# Mutating a nanobody against a head-closure protein

A loop tyrosine stood out in the glycine-rich site on the target, a head-closure protein, where the starting nanobody met it with both framework and CDR2 residues. All structures and binding outcomes described here were computed, and none was measured.

Target sequence: MKKAKISKEIIVIIKATKKPVTIEAVLWDKSGRSQGAMGNFLPSSNRRLDYSNCGTGDCPELYIVTLEGDMHVSVGDYVIKGVQGEFYPCKPDIFKATYDFKEEE

Starting nanobody: QVQLQESGGGLVQAGGSLRLSCAASGSISSMDWAGWYRQAPGKQREFVAISAGDFTDYAGSVKGRFTISRDNAKNTVYLQMNSLEPEDTAVYYCNVRDGSSHYWGQGTQVTVSA

Co-folded model of the target and the binder:
Amino acid sequence: MKKAKISKEIIVIIKATKKPVTIEAVLWDKSGRSQGAMGNFLPSSNRRLDYSNCGTGDCPELYIVTLEGDMHVSVGDYVIKGVQGEFYPCKPDIFKATYDFKEEE
Amino acid sequence: QVQLQESGGGLVQAGGSLRLSCAASGSISSMDWAGWYRQAPGKQREFVAISAGDFTDYAGSVKGRFTISRDNAKNTVYLQMNSLEPEDTAVYYCNVRDGSSHYWGQGTQVTVSA
């Protein structure tokens, strides 16, 4: 009988291929259009909008609120809704490299 | 250039209501978003409300009492202020983004007496 490994004493690199999924995403560019789309897409419990700079600078700043803390969303990022309903930001070059999508004209 | 004209400020008793208006004129092409800020004497200017497309947001201290709305055909944004408290006393400023440019109104005084 082969001995069973009952504890994980060795950590190894695993190669894995992600299952194909279709996701929803919204581009963030601080425009009124992106704020409107984001407000419908990203629930209020999962976001924080900071309007303190609207008078003097580029505004608003968008954060995705998670149990692990707030994640800043930079201009040009996509906010992705993951397959389990989690939200996270994705850089535009990474998004374009990893997803097939049609940009709106 | 864009010019903003605020109106609707004044003196009101606590518990009362006021409706502020801000009409944008001049070479405005779109009202990307529009909002309201306020500044009480000796305090920093603070966010009150914003309207961006069909999205609205409010400062916590005014949520449930104030309602922002806008009429894009008239390039006008409104602030309905209900259940006013003396702490709402401030100069209220309209702020509008048209494209990437930001514009401010001159402000309108709101005074809420006890």

Residues are numbered sequentially along each chain, not by an antibody scheme. The baseline is the best design at the start of each round.

## Round 1: D54L

Binder Asp54, in CDR2, only grazed target Gly36 and Asn40. With leucine there, the predicted interaction suffered greatly. No reliable binding pose emerged, and the faint original contacts did not explain so large a loss.

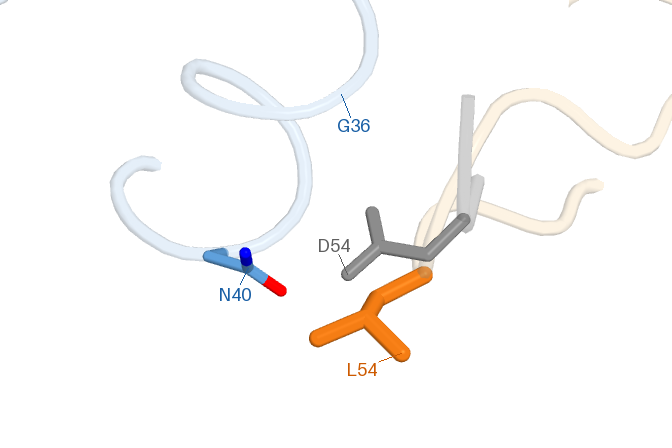
D54L near target Gly36 and Asn40, with the old side chain gray, the new one orange and target residues blue. Throughout, dashed lines are the polar contacts of just the one model drawn; the description keeps to bonds found in a majority of the models.

## Round 2: D54L/F55W/R97P

D54L was combined with mutations of binder Phe55, which lay against target Gln35, Gly39, Arg47 and Leu49, and binder Arg97, which hydrogen-bonded to the backbone of target Lys30. According to the model, the combination likely diminished binding sharply. The nanobody could not be placed with confidence. D54L alone may have accounted for this, leaving the other effects unresolved.

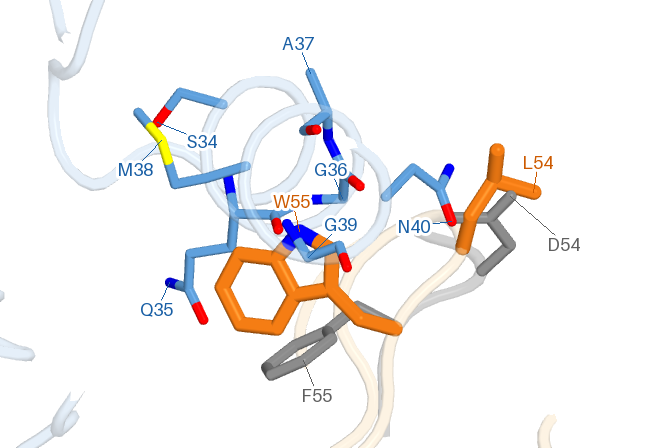
F55W and D54L overlaid on the earlier design's pose, beside target Ser34 through Asn40.

## Round 3: G53D

Binder Gly53, in CDR2, made only marginal contact with target Gly32. Predicted affinity was higher with aspartate, and G53D entered the baseline. The new side chain rested against target Arg33, while binder Trp104 gained contact with target Cys54. The benefit plausibly came from reaching a helical surface that glycine left uncovered.

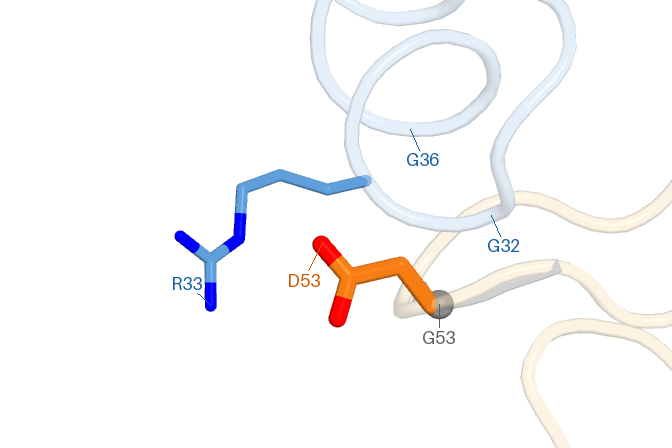
G53D with target Gly32, Arg33 and Gly36.

## Round 4: D53R

Binder Asp53, against target Arg33, was next replaced by arginine. In the model, this variant engaged the target less strongly than the baseline did. Arginine touched both Gly32 and Arg33 of the target, but bringing two positive charges together probably outweighed that packing.

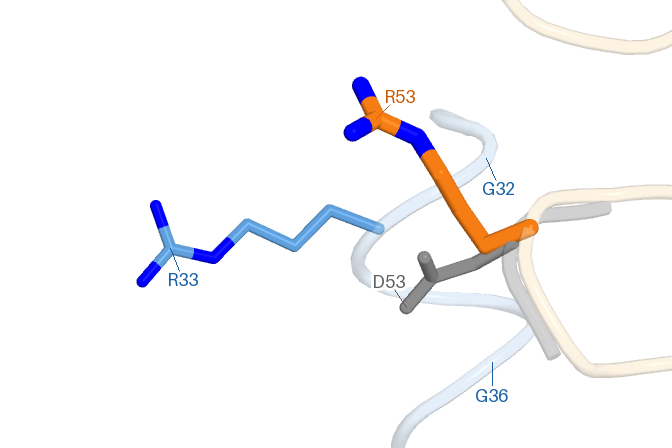
D53R with target Gly32, Arg33 and Gly36.

## Round 5: A52P/F55W/N95I

Binder Ala52 contacted target Gly32 and Gln35, binder Phe55 spanned the target's helix and strand, and binder Asn95 in CDR3 brushed target Cys54. The triple variant was predicted to bind better and became the baseline.

Pro52 and Ile95 kept their predecessors' contacts. Trp55 covered target Gly36, Gly39, Arg47 and Leu49. Binder Asp54 lost a hydrogen bond to target Asn40, and binder Trp104 left target Cys54. Proline may have stiffened CDR2, and the broad indole may have suited the flat glycine surface, but no mutation could be credited individually.

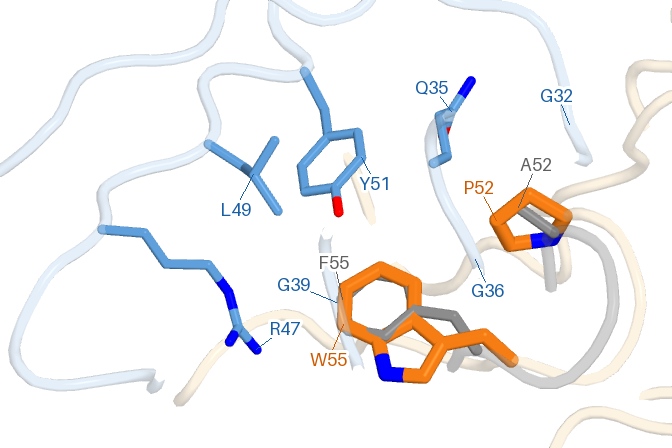
F55W and A52P with target Gly32, Gln35, Gly36, Gly39, Arg47 and Leu49.

## Round 6: S30D

Binder Ser30, in CDR1, had no persistent contact with the target. With S30D, the nanobody was expected to bind about equally well, and the baseline was kept. Aspartate formed no lasting contact either, suggesting that this position lay outside the interface.

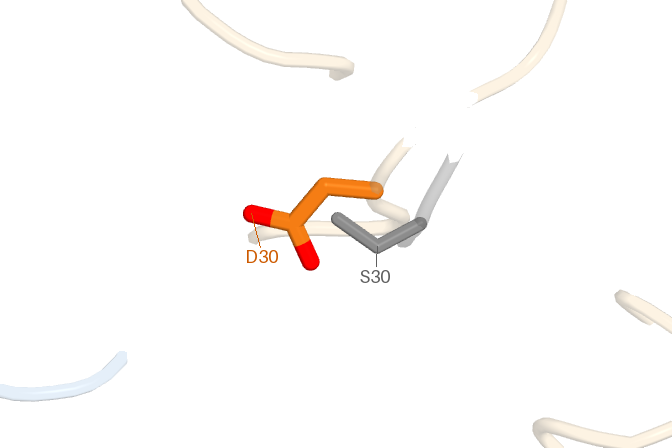
S30D, with no target residue close enough to be drawn.

## Round 7: D32G

Binder Asp32, also in CDR1, sat against target Ser31 and hydrogen-bonded to the backbone of target Gly32. The modelled interaction suffered severely with glycine, and no dependable pose was found. Removing the side chain probably cost a polar anchor and may also have loosened the loop.

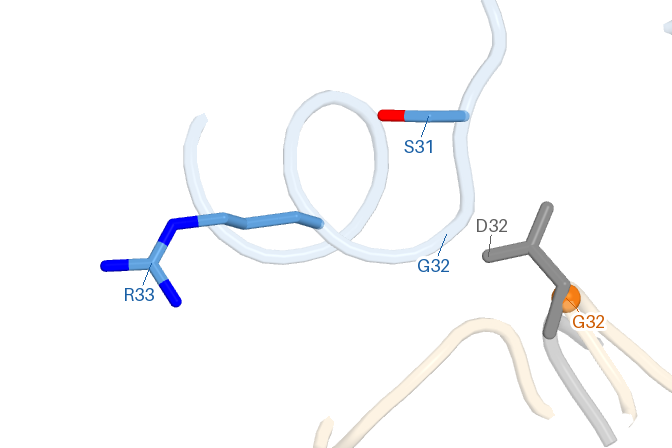
D32G with target Ser31, Gly32 and Arg33.

## Round 8: D57A

Binder Asp57, in CDR2, both hydrogen-bonded to and leaned against target Tyr51. The model indicated that D57A likely weakened binding by a wide margin. Alanine still touched the tyrosine, and binder Trp55 gained contact with target Gln35, but the hydrogen bond was gone. Packing alone apparently could not replace it.

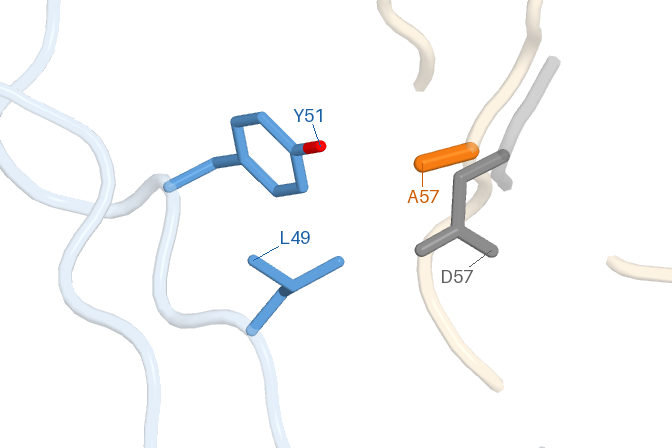
D57A with target Leu49 and Tyr51.

## Round 9: W55L

Binder Trp55, lying across target Gly36, Gly39, Arg47 and Leu49, was changed to leucine. Computed affinity fell far below the baseline's, with no trustworthy pose. Hydrophobicity seemed insufficient here: helical glycines expose backbone that a flat ring can cover better than a small branched side chain.

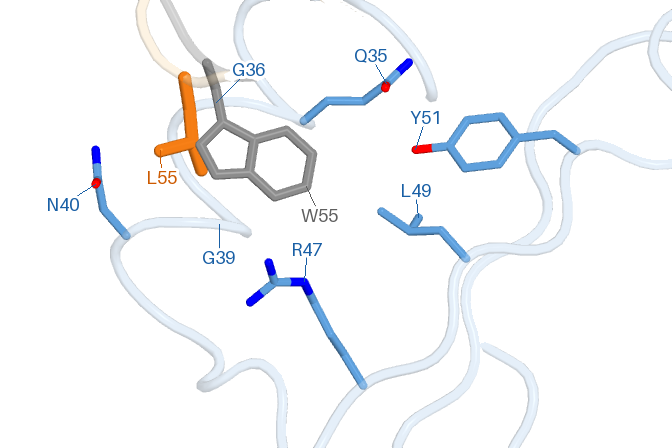
W55L with target Gly36, Gly39, Arg47 and Leu49.

## Round 10: D57W

Binder Asp57, the hydrogen-bond partner of target Tyr51, was changed to tryptophan. By the model's estimate, the variant probably bound far worse. Its placement on the target was uncertain. Like alanine, tryptophan lacks a side-chain hydrogen-bond acceptor, and its bulk may also have crowded the tyrosine.

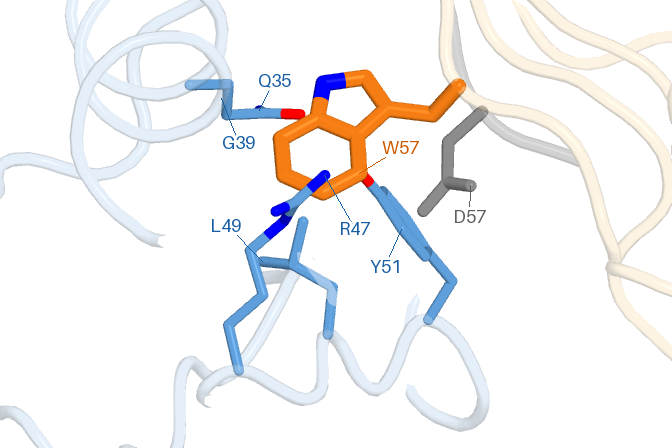
D57W with target Gln35, Gly39, Arg47, Leu49 and Tyr51.

## Round 11: D53Q

Binder Asp53, which rested on target Arg33, was replaced by glutamine. With this mutation the nanobody was predicted to bind better, and D53Q was carried forward.

Gln53 packed against target Gly32 and Arg33 and formed a backbone-to-backbone hydrogen bond with that glycine. Backbone-mediated hydrogen bonds also appeared between binder Asp54 and target Asn40, and between binder Arg97 and target Gly57, while binder His102 reached target Thr56. Negative charge was evidently unnecessary at position 53, where a neutral polar side chain may have seated the loop better.

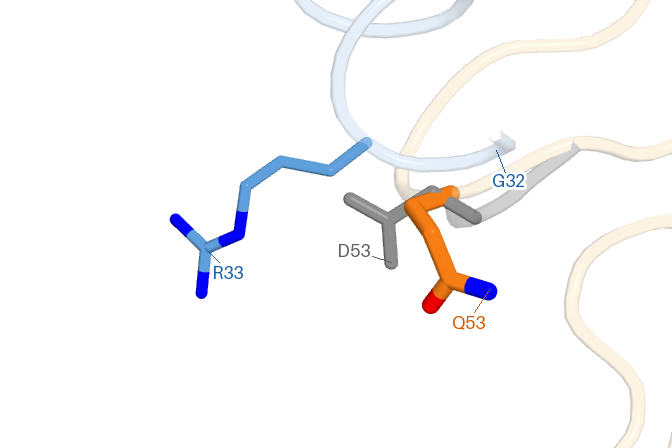
D53Q with target Gly32 and Arg33.

## Round 12: W55T

Threonine replaced binder Trp55 over target Gly36, Gly39, Arg47 and Leu49. The predicted interaction deteriorated greatly, and the model settled on no convincing complex. As with leucine, the likely cause was the loss of a broad aromatic face.

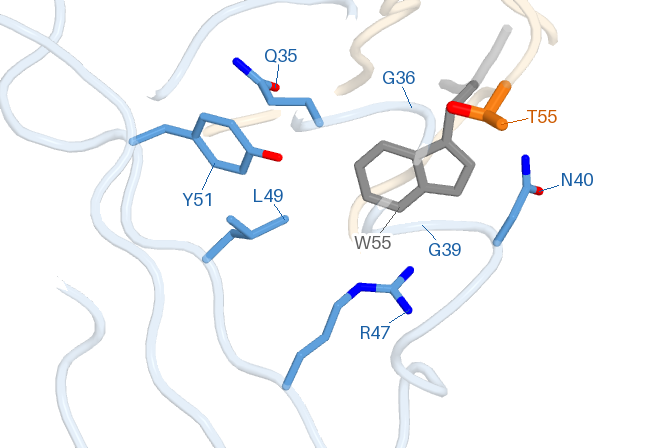
W55T with target Gly36, Gly39, Arg47 and Leu49.

## Round 13: H102N

Binder His102, in CDR3, hydrogen-bonded to the backbone of target Gly55 and touched target Thr56 and Gly57. The model suggested that H102N had little effect on binding, and histidine was retained. Asparagine bonded to the backbone of target Cys54 instead, which perhaps offset the lost contacts.

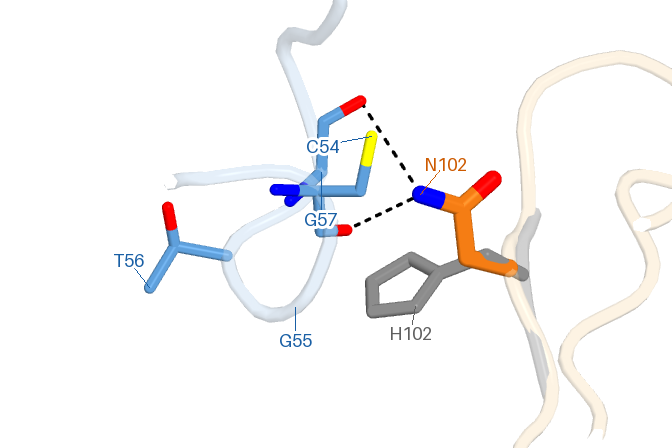
H102N with target Cys54, Gly55, Thr56 and Gly57.

## Round 14: D32L/W33F/D54G

Binder Asp32 engaged target Ser31 and Gly32, binder Trp33 lay against target Gly32, Cys54 and Cys59, and the backbone of binder Asp54 bonded to target Asn40. The triple variant's predicted affinity was far lower, and its pose was unreliable. Losing Asp32 may have been enough, given round 7, although the smaller ring and more flexible CDR2 could have contributed.

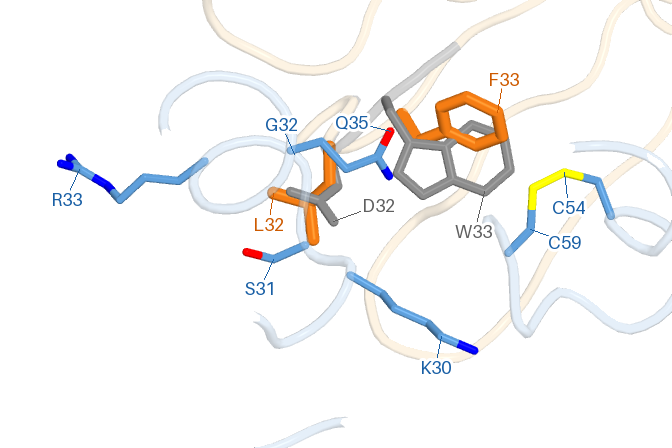
W33F and D32L overlaid on the earlier design's pose, near target Ser31, Gly32, Cys54 and Cys59.

## Round 15: D32S/D57S/R97K

Binder Asp32, Asp57 and Arg97 hydrogen-bonded to target Gly32, Tyr51 and Gly57, respectively. As modelled, the variant engaged the target far less strongly than the baseline did, without a well-defined pose. Both aspartates had been sensitive to single mutations, so serine was probably a poor substitute at one or both, though the effects were not separated.

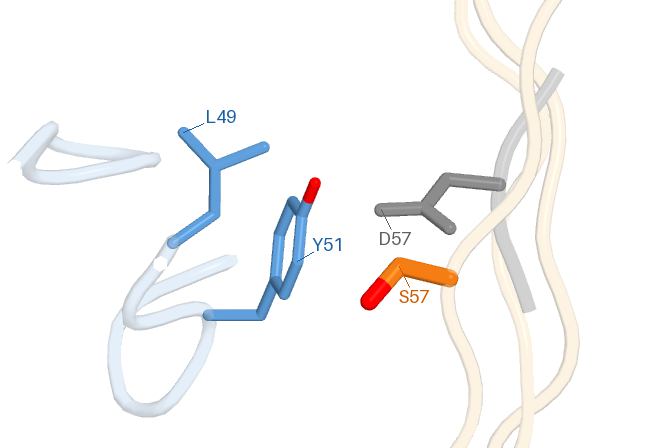
D57S with target Leu49 and Tyr51.

## Round 16: R97S

Binder Arg97, bonded to the backbone of target Gly57, was shortened to serine. The variant was predicted to bind about equally, and the baseline stood. Serine made no sustained target contact, so the arginine's hydrogen bond appeared dispensable. This pointed further toward the aspartates as the cause in round 15.

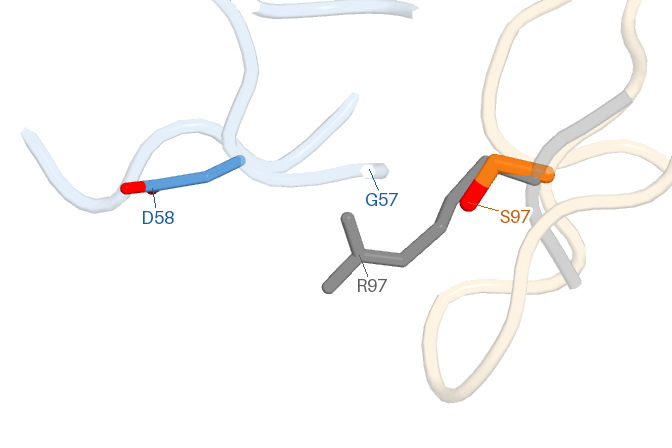
R97S with target Gly57 and Asp58.

## Final design

The best design came from round 11 and carried A52P/G53Q/F55W/N95I. It was predicted to bind far better than the starting nanobody, with a confidently modelled interface.

Final sequence: QVQLQESGGGLVQAGGSLRLSCAASGSISSMDWAGWYRQAPGKQREFVAISPQDWTDYAGSVKGRFTISRDNAKNTVYLQMNSLEPEDTAVYYCIVRDGSSHYWGQGTQVTVSA

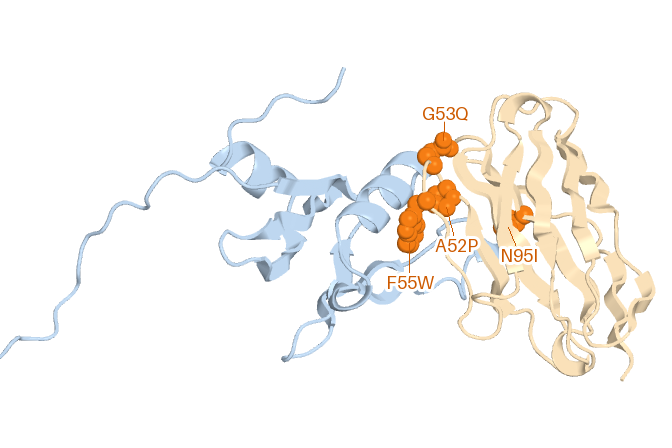
The final complex, with the target pale blue, the binder pale orange and side chains that differ from the start as orange spheres.

## What the target wants from a binder

The predictions favored an interface carried by binder positions 32, 55 and 57: an aspartate beside target Ser31 and Gly32, a broad aromatic ring over the target's helical glycines and neighboring strand, and an aspartate hydrogen-bonded to target Tyr51. At binder position 53, facing target Arg33, glutamine did best. Binder Pro52, Trp55 and Ile95 were favored as a group. Binder Trp33, Tyr37, Phe47 and Ile50 supplied packing around target Tyr51 and Cys54 but were never varied alone.

The predictions argued against replacing binder Asp32 or Asp57, and against a smaller nonaromatic side chain at 55, arginine at 53 or leucine at 54. Binder positions 30, 97 and 102 tolerated the single polar substitutions tried.